The target was acyl carrier protein.

Target sequence: MKRSEILAEVKAMLAEFGGVDPEQVDEQTAFIADLGLDSLVLVRMTVVAEERFGVRIPDEVAWELHTVGAVVGHVEEALAERPGVADRGRR

Starting nanobody, numbered sequentially along its chain: EVQLVESGGGLVQPGGSLTLSCAASGSTSGIKTMAWYRQAPGKKRELVAGINNGGETLYMDSVKGRFTISRDNAKNSVYLQMNSLRAEDTAVYYCAAIVEVNGLIKPYWGQGTLVTVSS

Co-folded model of the target and the binder:
């Protein structure tokens, strides 16, 4: 999955769960400092991101991912480490 | 500097109920979300349920309809009512408090309370 596709999906989740205009979001956008998101929304998005990308975001890592770009980077790395498990492409 | 103390764990039969409690103390003014996580033997710690200052809740699919999270902001306490317990609910349950400081978030964890569901 290309980085640009990961970014687009993260923006879509922000719009869906955070009420954020995705056109106002870039990789430097901070979830709390720039968007003012509630931490429960961030907890929800972590769970959704794991499911949609088919990756793990351990809780000790999740709390270090303060910006959109940090999340995109983690997902990109995680996909590169675990490419193509048989059933991921179906969803 | 938040301290969290869980209680209410124990041994219960399948189909039974337990209520977990968690009290926060120390520098509690920054707590935004309180949550319950659990860790079964040999598995990674996973979210169970969360609740924010406004009372909005989040439940994982595996516990929806069986577990209820609630919060008493005046007491800085969170509760987990667990009904219709199953063997797969056996785990150490951890209370978490998610604190916001200067646009960053930091979790604090309790020591855990063991829930065993066994016939």
């Amino acid at each position: 999955m290309k980085r640009s596709e990961i970014l687009a999906e993260v923006k879509a989740m922000l719009a869906e769960f955070g009420g954020v205009d995705p056109e106002q979001v870039d990789e430097q956008t901070a979830f709390i400092a720039d968007l003012g998101l509630d931490s429960l929304v961030l907890v929800r998005m972590t769970v959704v991101a794991e499911e949609r990308f088919g990756v793990r975001i351990p809780d000790e890592v999740a709390w270090e991912l303060h910006t959109v770009g940090a999340v995109v980077g983690h997902v990109e790395e995680a996909l590169a480490e675990r490419p193509g498990v048989a059933d991921r492409g179906r969803r | 500097e938040v301290q969290l103390v869980e209680s209410g764990g124990g041994l219960v039969q399948p189909g039974g109920s337990l209520t977990l409690s968690c009290a926060a103390s120390g520098s509690t003014s920054g707590i935004k979300t309180m949550a319950w996580y659990r860790q079964a033997p040999g598995k990674k710690r996973e979210l169970v349920a969360g609740i924010n200052n406004g009372g909005e809740t989040l439940y994982m699919d595996s516990v929806k309809g069986r577990f209820t999270i609630s919060r008493d902001n005046a007491k800085n306490s969170v509760y987990l009512q667990m009904n219709s317990l199953r063997a797969e609910d056996t785990a150490v349950y951890y209370c978490a408090a998610i604190v916001e400081v200067n646009g960053l978030i930091k979790p604090y964890w309790g020591q855990g309370t063991l829930v065993t569901v066994s016939s």

All structures and outcomes described here were computed from models of the binding interface, and none was measured.

The first design carried I98L, in the nanobody's CDR3, and was predicted to bind more strongly than the start. Isoleucine had rested against target W63. Leucine kept that contact and also reached target S39, as the binder's I105 now did. Moving the branch one carbon farther from the backbone probably improved the fit. This design became the incumbent.

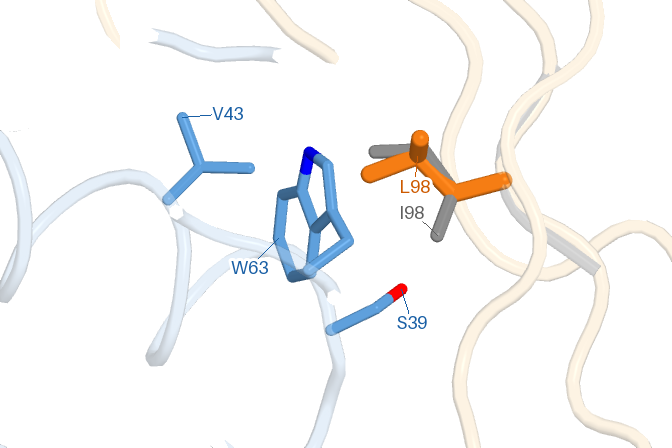
I98L beside target S39, V43 and W63, with the old side chain in gray, the new one in orange and target residues in blue. In every panel, a dashed line is a polar contact in that particular model; the discussion ignores those that don't recur across predictions.

For G50M in CDR2, with E100I and G103I in CDR3, the computed effect on binding was strongly unfavorable. G50 had grazed target L40, G103 had grazed target I32 and A33, and E100 had lain against that same isoleucine. No reliable bound arrangement emerged. Replacing two glycines may have crowded the interface or strained the backbone.

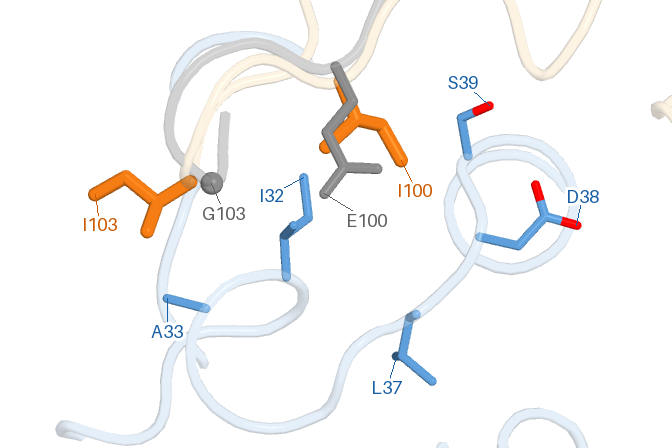
G103I and E100I with target I32, A33, L37, D38 and S39.

Benchmarked against the incumbent, the design with L58Q and L104T ranked far lower for predicted binding. In CDR2, L58 had touched target L40, V43 and R44. Glutamine lost the valine, and the binder's M60 lost target V47, while T104 in CDR3 still met target H66. A new salt bridge from binder K44 to target E50 apparently could not repay the lost nonpolar packing.

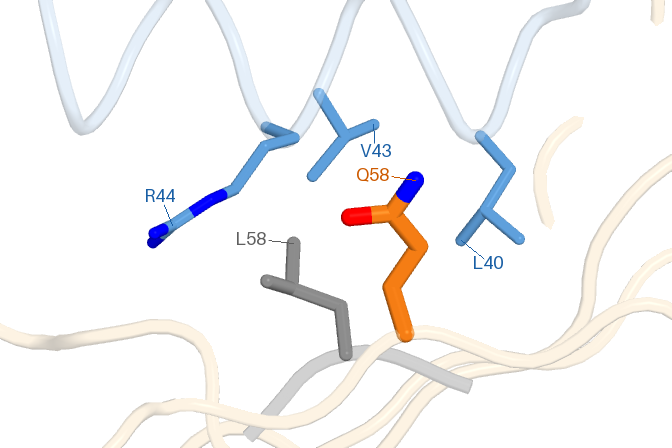
L58Q with target L40, V43 and R44.

With T33M and G103L, the modelled interface was worse than the incumbent's. In CDR1, T33 had hydrogen-bonded to target S39 and the backbone of target L40. Methionine, lacking a hydroxyl, offered only packing. L103 settled against target I32 and A33, but other CDR3 contacts with target I32 and S39 disappeared.

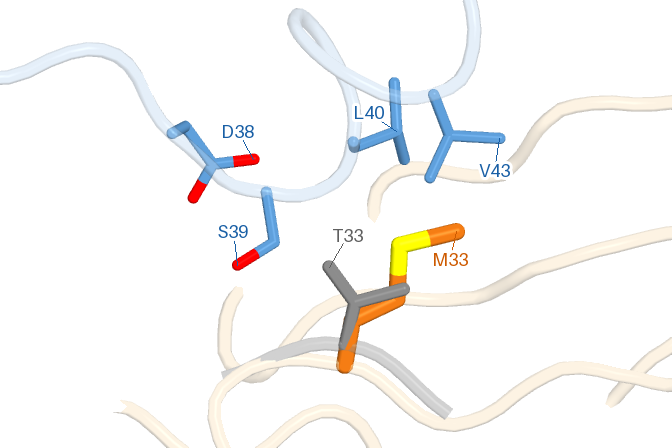
T33M with target D38, S39, L40 and V43.

K32I, alone in CDR1, was expected to weaken binding greatly. Lysine had only brushed target S39, whereas isoleucine pressed against it. The binder's L98 and I105 lost that serine, and T33 lost its hydrogen bond to the backbone of target L40. One new contact seemed to have displaced several more useful ones.

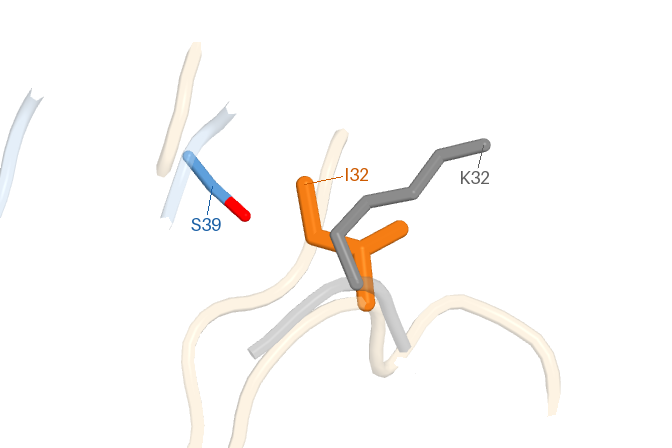
K32I beside target S39.

The prediction for K32G, N52D and N102G put their joint effect on binding as unfavorable. In CDR2, N52 had hydrogen-bonded to target D38, and aspartate instead placed two negative charges together. G32 still skimmed target S39, and position 102 in CDR3 made no steady contact. Repulsion plausibly outweighed new hydrogen bonds from binder T33 and E100 to target S39.

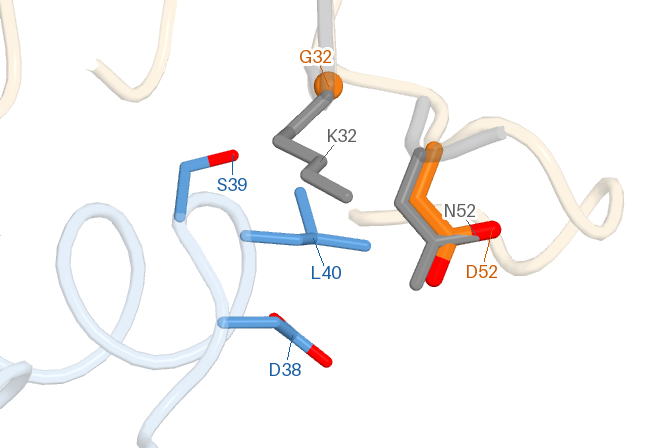
N52D and K32G with target D38, S39 and L40.

Set against the incumbent, the CDR3 design with V99S and G103N ranked about equally for predicted binding and was not kept. Position 99 had no lasting target contact with either side chain. N103 leaned on target I32 and A33 while E100 lost its contact with that isoleucine, perhaps an even exchange.

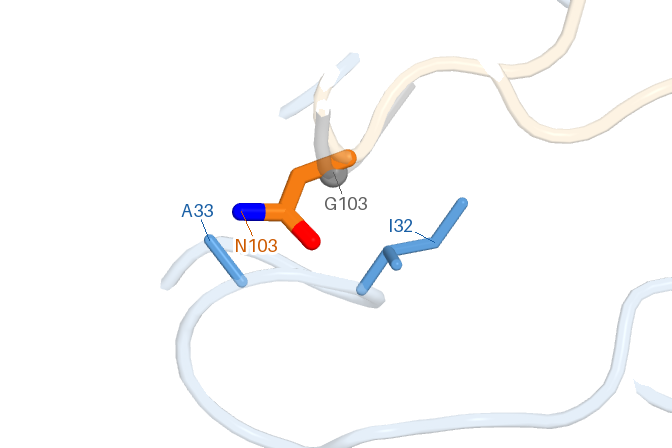
G103N beside target I32 and A33.

The computed interface for N52F, L98S and I105L was far worse than the incumbent's, and the nanobody could not be placed with confidence. Phenylalanine could not reproduce the hydrogen bond from N52 to target D38, and the other mutations altered two side chains lying against target W63. Any of the three could have contributed.

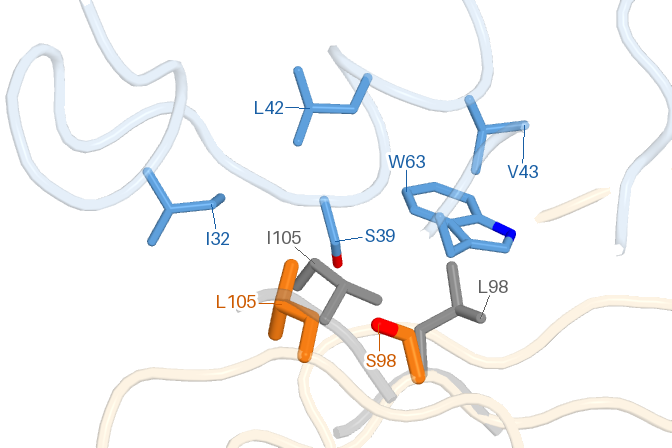
I105L and L98S, laid onto the earlier design's pose, with target I32, S39, L42, V43 and W63.

K32G with E100Y was predicted to strengthen binding. Tyrosine kept glutamate's contact with target I32, added packing against target S39, and hydrogen-bonded to that serine's side chain and backbone. A ring tipped with a hydroxyl seemed to suit this partly nonpolar, partly polar patch. G32 hardly touched the target, but neighboring T33 gained a backbone hydrogen bond to target S39, as in the earlier design containing K32G. Binder K44 also paired with target E50, while I105 lost target S39. Both mutations entered the incumbent, their separate shares unresolved.

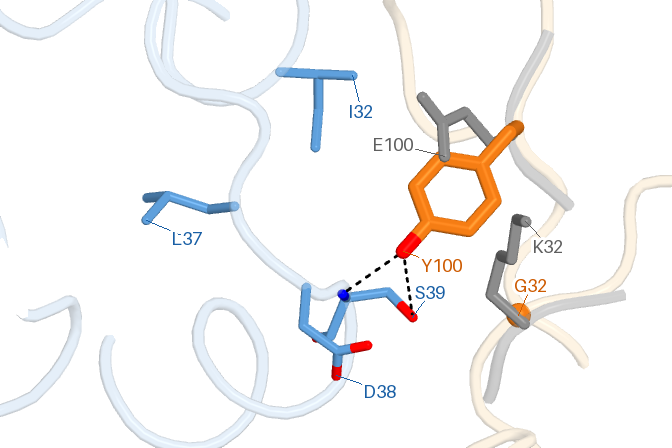
E100Y and K32G with target I32, L37, D38 and S39.

For T33H, Y100R and P107M, the modelled effect on binding was strongly unfavorable. T33 and Y100 had supplied the hydrogen bonds around target S39, and P107 in CDR3 had rested on target W63. No dependable complex was obtained, possibly because both of the serine's hydrogen-bonding partners were replaced at once.

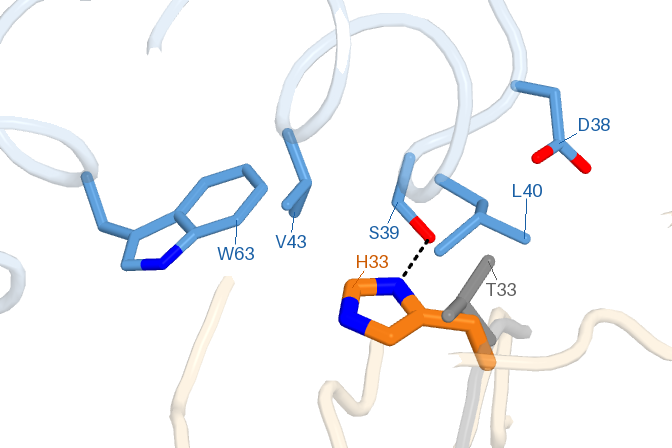
T33H with target D38, S39, L40, V43 and W63.

Compared with the incumbent, the design with E56M, T57L and P107W ranked far lower for predicted binding. In CDR2, M56 made firmer contact with target L40, while position 57 remained marginal. W107 reached target V43 and W63, but binder L98 and I105 both lost W63. The bulky indole appeared to have pushed its neighbors off their shared partner.

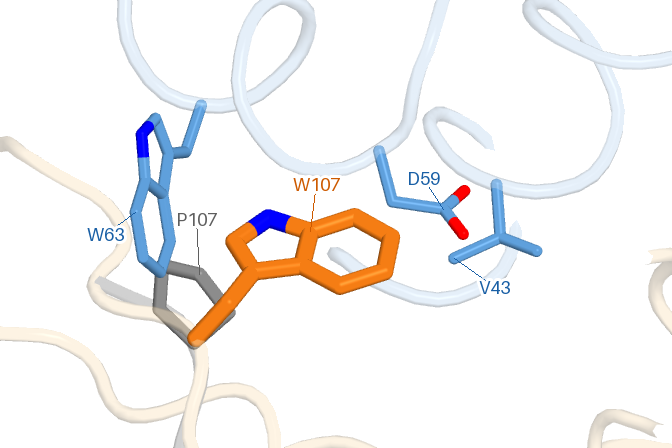
P107W with target V43, D59 and W63.

With T33V, N52G and L98I, the predicted interface was far worse than the incumbent's, and no credible binding geometry was found. Valine kept threonine's shape without the hydroxyl used near target S39, glycine removed the amide bonded to target D38, and isoleucine reversed the earlier gain beside target W63. These losses may have compounded.

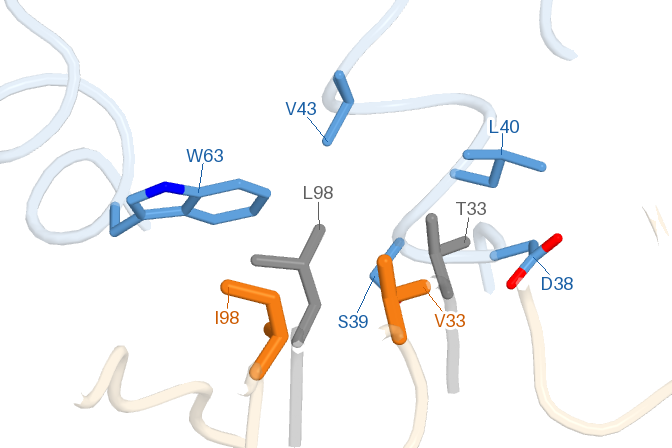
T33V and L98I with target D38, S39, L40, V43 and W63.

G103M was expected to leave binding essentially unchanged, and the incumbent stood. Methionine lay against target A33, which glycine had scarcely reached. This CDR3 position seemed to have room for a side chain but little to gain from one.

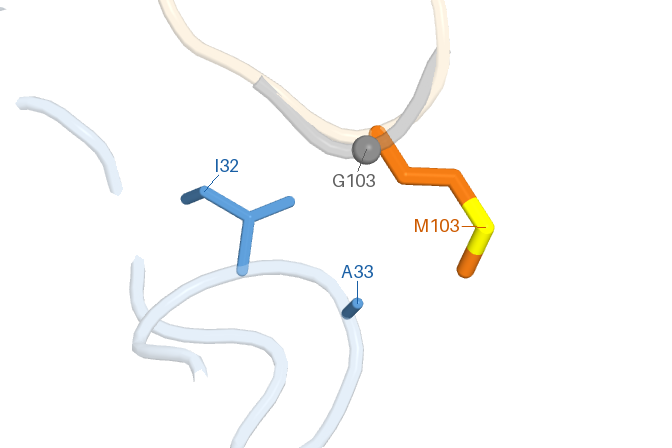
G103M beside target I32 and A33.

The computed effect of N52Y with L98D on binding was strongly unfavorable, and the complex could not be modelled reliably. Tyrosine replaced the compact partner of target D38 with a large ring, and aspartate put a charge where leucine had met target W63. Crowding and the cost of burying a carboxylate were both plausible causes.

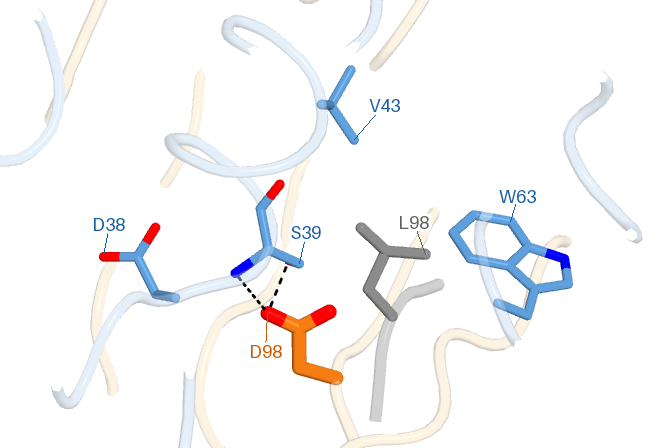
L98D with target D38, S39, V43 and W63.

Benchmarked against the incumbent, L98A with Y100E ranked far lower for modelled binding. A98 retained target W63 but lost target S39. E100 kept both hydrogen bonds to that serine but lost target I32. Although binder Y37 now reached target W63 and I105 regained the serine, the result suggested that nonpolar bulk mattered even with those hydrogen bonds intact.

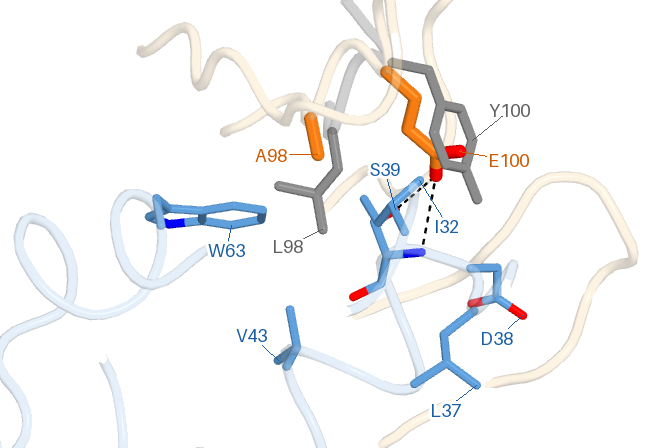
Y100E and L98A with target I32, L37, D38, S39, V43 and W63.

For L98F, L104I and K106R, all in CDR3, the predicted interface was better than the incumbent's. Phenylalanine kept target W63 and exchanged target S39 for V43, a more natural partner for a nonpolar ring. I104 still met target H66, and position 106 remained without a steady contact. Binder G103 gained a backbone-to-backbone hydrogen bond with target A33, and I105 recovered target S39. No mutation was tested alone, and all three were kept.

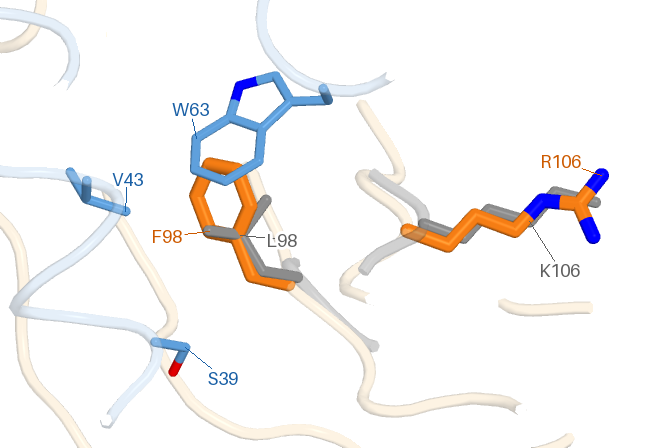
L98F and K106R with target S39, V43 and W63.

This design was the best overall. It differed from the start by K32G, I98F, E100Y, L104I and K106R, and ranked far higher for predicted binding, with a confidently modelled interface.

Final sequence: EVQLVESGGGLVQPGGSLTLSCAASGSTSGIGTMAWYRQAPGKKRELVAGINNGGETLYMDSVKGRFTISRDNAKNSVYLQMNSLRAEDTAVYYCAAFVYVNGIIRPYWGQGTLVTVSS

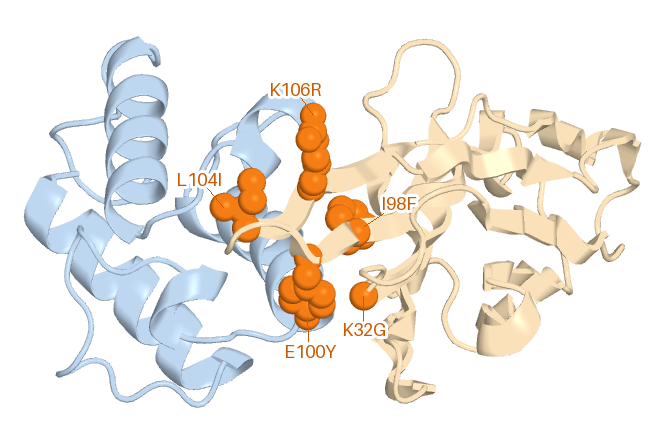
The final complex, with the target in pale blue, the nanobody in pale orange and side chains that differ from the start as orange spheres.

The predictions favored a binder that met target D38, S39 and the L40 backbone with uncharged hydrogen-bonding groups: threonine at 33, asparagine at 52 and tyrosine at 100, accompanied by glycine at 32. Around these they favored fitted nonpolar side chains, with leucine or phenylalanine at 98 joining I105 and P107 on target W63, and L47, L58 and M60 covering the helical face formed by target L40, V43 and V47. Framework K44 and R45 supplied positive partners for target E50 and D59, although neither was varied.

The predictions disfavored isoleucine at binder position 32 and gave no reward for bulk at 103. On the less certain evidence of combined mutations, they also argued against losing the hydroxyl at 33, placing an acid or a large ring at 52, making 58 polar, making 98 small or charged, and crowding target W63 from position 107.